The target is a TusA-related sulfurtransferase from Acinetobacter, possibly a single domain of the full protein. Its binding site combines a proline-rich loop with helices bearing both hydrophobic and charged side chains.

Target sequence: MNSQHVQKFVTVDAKNKPCPLPLLMLKRALKEHPHQALKLITSDPNSELDVIRFCHLRNIECDLTQISEIEFHFNIQCNGKNT

Starting design, a 94-residue minibinder: QEERVKKLAGMMYILGYQDFDKDEIDLLLDIIESMQKSYKYSKEEEKQLNMAKKYLKKVRKGENAGKEKIKMKNFAENYLEKNGYLEKYKKIYQ

Computed backbone of the complex, before any changes:
Amino acid sequence: MNSQHVQKFVTVDAKNKPCPLPLLMLKRALKEHPHQALKLITSDPNSELDVIRFCHLRNIECDLTQISEIEFHFNIQCNGKNT
Amino acid sequence: QEERVKKLAGMMYILGYQDFDKDEIDLLLDIIESMQKSYKYSKEEEKQLNMAKKYLKKVRKGENAGKEKIKMKNFAENYLEKNGYLEKYKKIYQ
């Protein structure tokens, strides 16, 4: 299997950042890293609706993992969307 | 209730300190529309959100929006101070 296929991703740390920063930071990271997987980290449960809507409108695959009540990880996936 | 205040103040503050390209302006307009659907803002708060949309539309068109920017910055700072968030947001947006 394989250490050769280690997936590389860029972390976008928006923990404790208020609206509209998490989405702006994500948008900028997508522009800077158009072919890489991203991990967006937020603290605000209200951010998840915003991020999910953003990704859906752009046909970007987005997988949410809630780490704690104040930490959310959005894996912005490269497997089908590195174009 | 508190999320409503944070979102309004954050939006007004960042609009006063940063410049945006057209794609970013479109994103910010979408966020403001979502805020207005998701929260019940007062008449004054709705006025400020509509001012922010006017500002963004002017910037997108290349029109002078300096008056709108100053008003938003002043509103945001006063609003943040009144609600106890000013120092926190200053550190974020420096």

All structures here are computed, and effects on binding are judged from those models rather than measured. Each step modifies the best design so far and is compared with it. Replacements are always in the binder, and the residues they contact belong to the target.

## Step 1: Positions 18 and 23

In Gln18Asn/Asp23Gln, the old glutamine hydrogen-bonds to target Arg28, and the old aspartate forms a salt bridge with Lys27. The pair greatly impairs predicted binding and is dropped. No reliable complex emerges, so shorter reach and lost charge are only possible explanations.

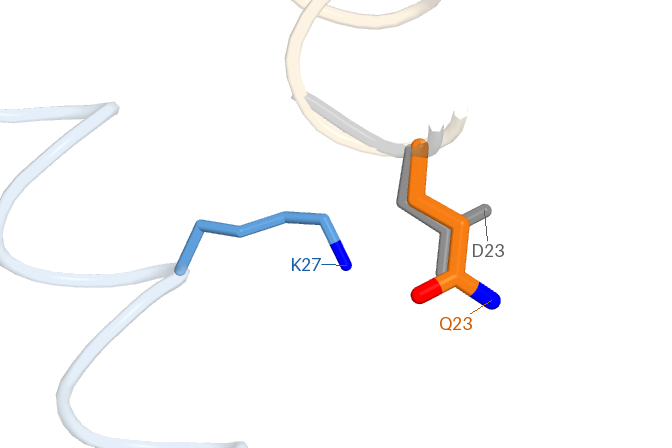
Asp23Gln overlaid on the earlier pose near target Lys27, with old side chains gray, new ones orange and target residues blue in all close-ups. Each close-up shows one of several predicted models, with close polar atoms joined by dashes; the text follows the consensus of the predictions, so the two can differ.

## Step 2: Positions 15 and 20

Leu15Ile/Phe20Leu changes a leucine with no stable target contact and a phenylalanine resting on target Leu24. The modelled interaction is severely undermined, and the pair is discarded. Its placement is uncertain; either a smaller hydrophobic contact or altered packing within the binder could be responsible.

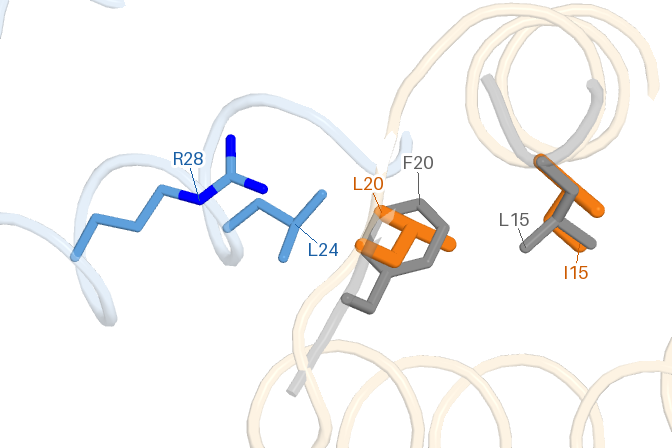
Phe20Leu and Leu15Ile overlaid on the earlier pose, with target Leu24 and Arg28.

## Step 3: Positions 21, 24 and 92

The change is Asp21Ser/Glu24Gly/Ile92Val. Asp21 pairs with target Lys31, Glu24 pairs with Arg28 and lies against Leu24, and Ile92 touches Pro18. The predicted hold is far looser, so none is kept. There is no trustworthy pose, but removing two acids facing basic residues and putting flexible glycine into a helix are plausible costs.

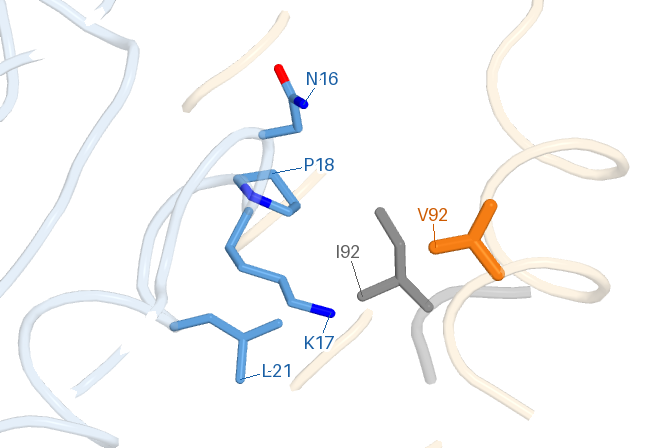
Ile92Val overlaid on the earlier pose, with target Asn16, Lys17, Pro18 and Leu21.

## Step 4: Positions 7 and 39

Lys7Tyr/Tyr39Asn replaces a lysine that touches target Cys19 and pairs with Asp50, plus a tyrosine with no lasting contact. It impairs predicted binding and is set aside. Tyr7 still meets Cys19 but offers Asp50 only a hydrogen bond, and Asn39 makes no steady contact. The lost charge pairing may matter here, though neither replacement is tested alone.

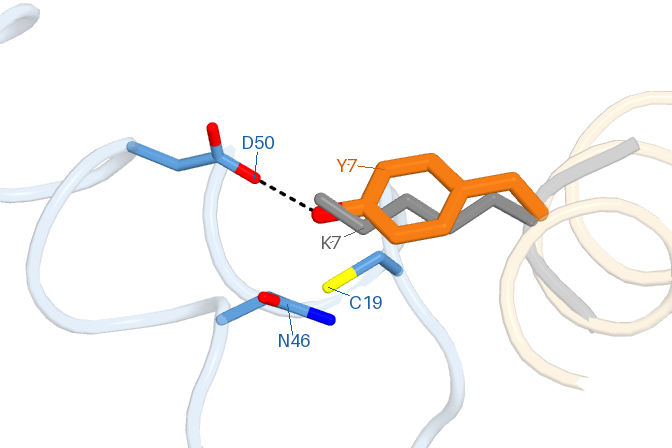
Lys7Tyr with target Cys19, Asn46 and Asp50.

## Step 5: Positions 23, 34 and 92

Before Asp23Glu/Ser34Asn/Ile92Leu, Asp23 pairs with target Lys27, Ser34 grazes Arg53, and Ile92 rests on Pro18. The computed interaction is essentially undisturbed, and the starting design stays. Glu23 pairs with Arg58 instead, while binder Asp21 and Glu24 take up Lys27. Asn34 and Leu92 repeat the old contacts. Similar chemistry seems to make these replacements tolerable.

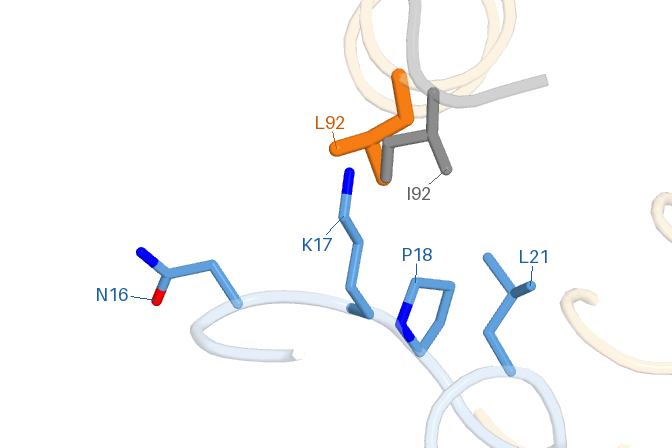
Ile92Leu with target Asn16, Lys17, Pro18 and Leu21.

## Step 6: Positions 27, 31 and 93

Next comes Leu27Lys/Ile31Met/Tyr93Phe. Binder Leu27 nestles among target Leu23, Leu24, Lys27 and Phe54; Ile31 touches Leu23, and Tyr93 covers Pro18 and Leu21. The predicted hold is much looser, and the set is dropped. The model cannot place this variant reliably. A positive charge in a hydrophobic patch beside a target lysine is a reasonable suspect.

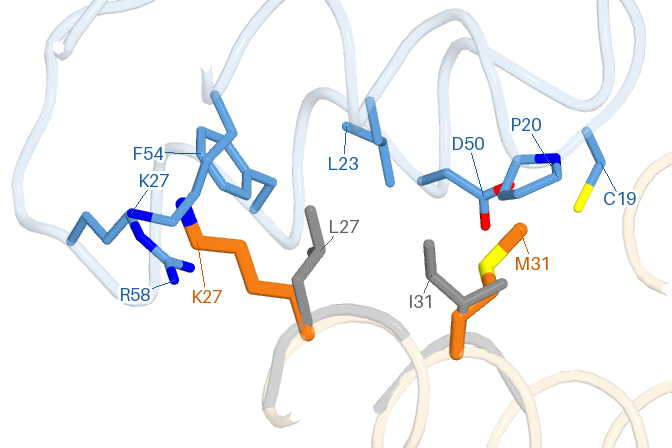
Leu27Lys and Ile31Met overlaid on the earlier pose, with target residues including Leu23, Lys27 and Phe54.

## Step 7: Positions 18, 23 and 34

Gln18Val/Asp23Glu/Ser34Asn alters the hydrogen bond to target Arg28, the salt bridge to Lys27 and the slight contact with Arg53, respectively. It hardly moves predicted binding and is not adopted. Glu23 keeps the bridge, Asn34 still grazes Arg53, and Val18 only brushes Arg28. The backbone of binder Asp19 now hydrogen-bonds to Arg28, perhaps making the glutamine dispensable.

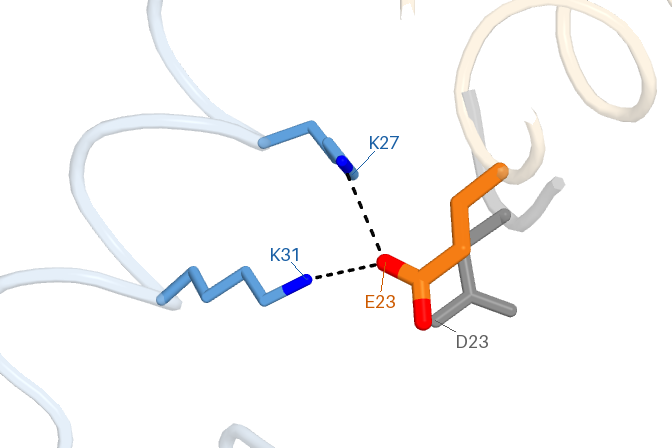
Asp23Glu with target Lys27 and Lys31.

## Step 8: Positions 7 and 11

Lys7Pro/Met11Leu changes the lysine contacting target Cys19 and Asp50, and a methionine lying on Pro20. The modelled interaction is undermined, so neither is retained. The Cys19 and Pro20 contacts survive, but the salt bridge disappears and binder Ile92 leaves Pro18. Proline lacks a backbone NH and may also distort the first helix.

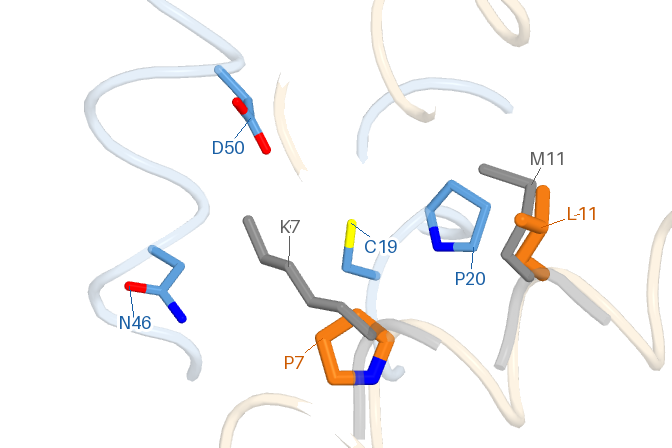
Lys7Pro and Met11Leu with target Cys19, Pro20, Asn46 and Asp50.

## Step 9: Positions 19, 27 and 28

The change is Asp19Leu/Leu27Phe/Leu28Gln. Asp19 skims target Arg28, Leu27 fills the patch around Leu23 and Phe54, and Leu28 covers Pro20 and Leu24. The predicted hold is far looser, and the variant is abandoned. No dependable pose results, though polar glutamine would probably suit that hydrophobic surface poorly.

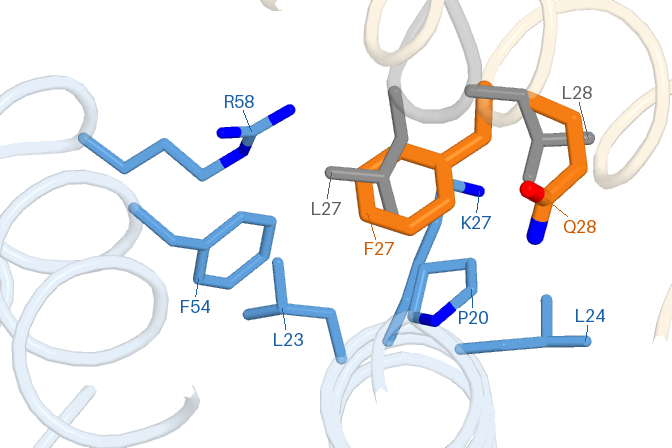
Leu27Phe and Leu28Gln with target residues including Pro20, Leu23, Leu24 and Phe54.

## Step 10: Positions 18, 34 and 38

In Gln18Val/Ser34Asn/Ser38Arg, the old Gln18 hydrogen-bonds to target Arg28, Ser34 grazes Arg53, and Ser38 has no steady partner. The set improves predicted binding and becomes the best design so far. Arg38 forms a salt bridge with Asp50, and Asn34 brushes Asp50 and Arg53. Val18 leaves Arg28 to the backbone of binder Asp19. Since Val18 and Asn34 appeared in step 7 without benefit, the long, positive arginine is the likeliest contributor.

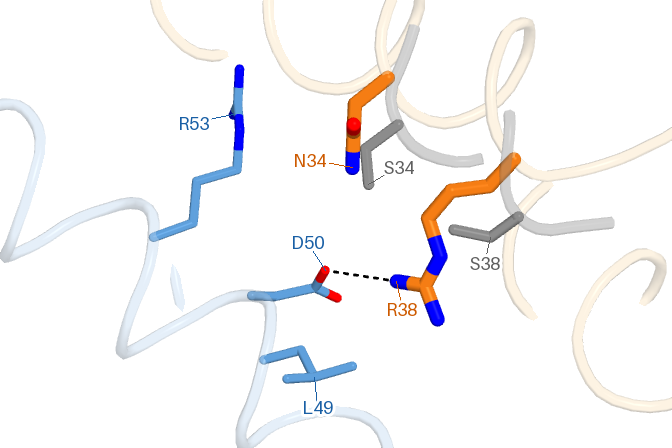
Ser34Asn and Ser38Arg with target Leu49, Asp50 and Arg53.

## Step 11: Positions 20, 21 and 27

Phe20Met/Asp21Ser/Leu27Phe changes two residues that now just skim target Arg28 and Lys31, and the leucine against Leu23, Lys27 and Phe54. The computed interaction is undermined, and the set is not kept. Met20 and Phe27 retain their partners, Ser21 has none, and binder Asp23 switches from Lys31 to Lys27. These shifts do not clearly explain the decline.

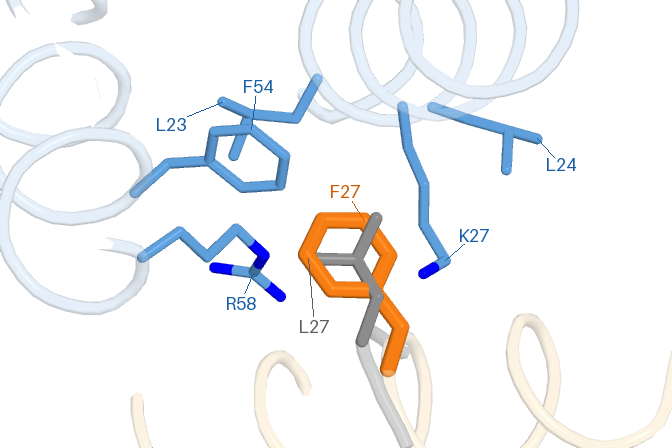
Leu27Phe with target Leu23, Leu24, Lys27, Phe54 and Arg58.

## Step 12: Positions 7 and 14

The change is Lys7Leu/Ile14Phe. Lys7 contacts target Cys19 and Asp50, while Ile14 lies on Pro20 and Leu21. The predicted hold is far tighter, and both are carried forward. Leu7 keeps Cys19, and Phe14 spans Pro20, Leu21 and now Leu24. Binder Met11 also reaches Cys19, and Leu28 meets Leu24. Broader hydrophobic coverage probably helps, though the two replacements cannot be separated. Lysine's salt bridge is evidently dispensable here, perhaps because binder Arg38 now serves Asp50.

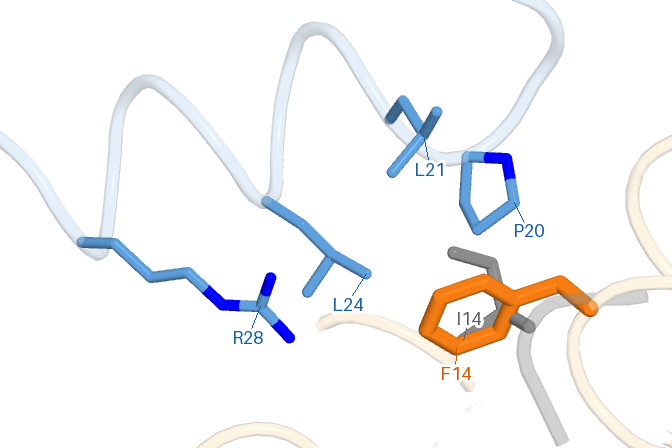
Ile14Phe with target Pro20, Leu21, Leu24 and Arg28.

## Step 13: Positions 28 and 38

Leu28Tyr/Arg38Tyr replaces the leucine on target Pro20 and Leu24, and the arginine that lies along Leu49 and pairs with Asp50. It sharply impairs predicted binding and is discarded. The binder's placement becomes uncertain. One tyrosine may crowd the hydrophobic center, while the other cannot supply arginine's charge.

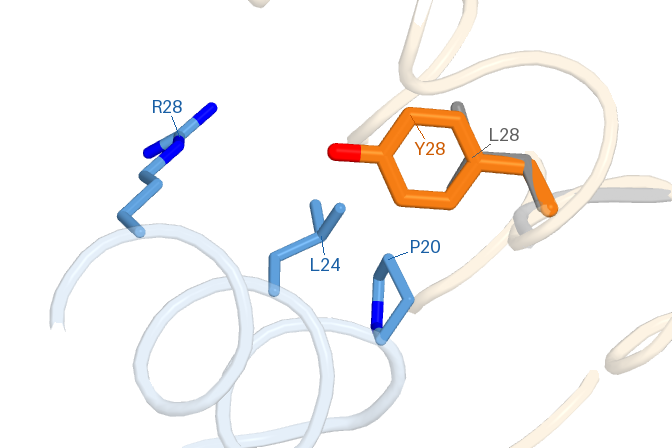
Leu28Tyr overlaid on the earlier pose, with target Pro20, Leu24 and Arg28.

## Step 14: Positions 14 and 24

Before Phe14Asn/Glu24Gln, the ring covers target Pro20, Leu21 and Leu24, while the glutamate touches Leu24 and Lys27 and pairs with Arg28. The modelled interaction is badly undermined, and neither is kept. With no credible complex to inspect, we can only infer that losing hydrophobic cover, negative charge or both is costly.

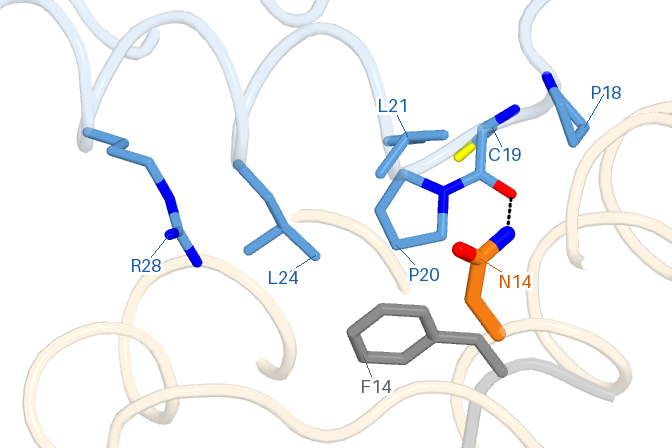
Phe14Asn with target Pro18, Cys19, Pro20, Leu21, Leu24 and Arg28.

## Step 15: Positions 14 and 30

Phe14Val/Asp30Gln changes the same ring and an aspartate paired with target Arg53. The predicted hold is much looser, so the pair is dropped. Val14 reaches Pro20 and Leu21 but misses Leu24, and Gln30 has no stable partner. Binder Met11 also loses Cys19, and Leu27 loses Leu24. Size may matter at position 14, although the missing salt bridge could contribute too.

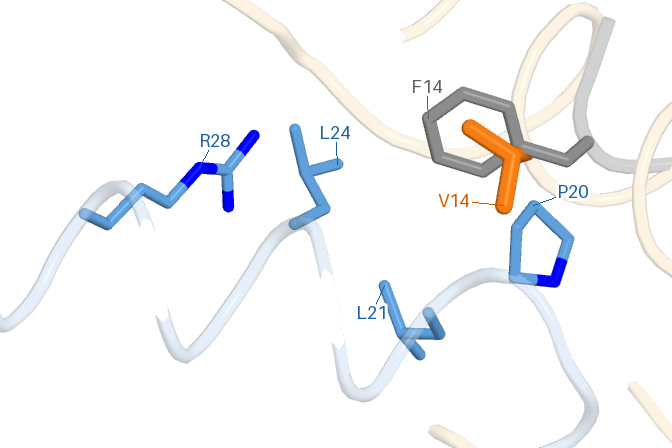
Phe14Val with target Pro20, Leu21, Leu24 and Arg28.

## Step 16: Positions 27 and 39

Leu27Ile/Tyr39Thr replaces the leucine among target Leu23, Leu24, Lys27 and Phe54, and a tyrosine now hydrogen-bonded to Asn46. It impairs predicted binding and is not adopted. Ile27 misses Leu24, Thr39 loses Asn46, and binder Phe14 slips off Leu21. Altered branching and shorter reach may both loosen the fit.

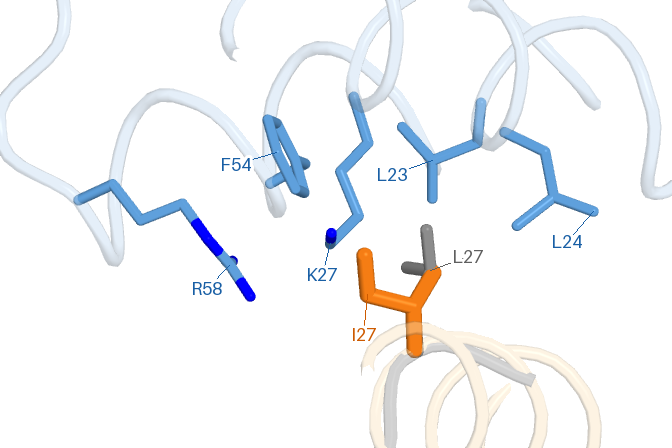
Leu27Ile with target Leu23, Leu24, Lys27, Phe54 and Arg58.

## What the target wants

The best design overall comes from step 12 and carries Lys7Leu/Ile14Phe/Gln18Val/Ser34Asn/Ser38Arg. Its interface is modelled with confidence, and its predicted binding is far better than at the start.

Final sequence: QEERVKLLAGMMYFLGYVDFDKDEIDLLLDIIENMQKRYKYSKEEEKQLNMAKKYLKKVRKGENAGKEKIKMKNFAENYLEKNGYLEKYKKIYQ

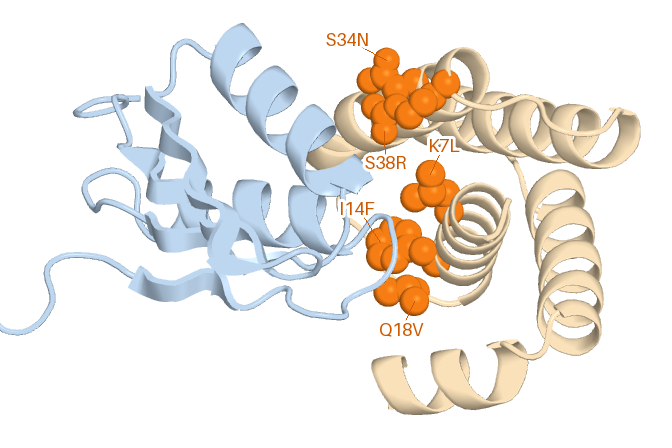
The whole final complex, with the target pale blue, the binder pale orange and side chains that differ from the start as orange spheres.

The predictions favor broad hydrophobic coverage of the target's Pro18 to Leu24 stretch and Phe54. On the binder, this means Leu7, Met11 and a large ring at 14 in the first helix, Leu27, Leu28 and Ile31 in the second, and Tyr89, Ile92 and Tyr93 over target Pro18 and Leu21.

Around that center they favor complementary charges: binder acids at 23, 24 and 30 facing target Lys31, Arg28 and Arg53, and binder Arg38 and Lys6 facing Asp50 and Asp44. Binder Glu3 and Tyr39 add hydrogen bonds to target Asn46.

Because replacements came in groups, the cautions are tentative. The models argue against small or polar residues at binder position 14, departures from leucine at 27 and 28, neutralizing the charges at 23, 24, 30 or 38, and proline or glycine within the contacting helices.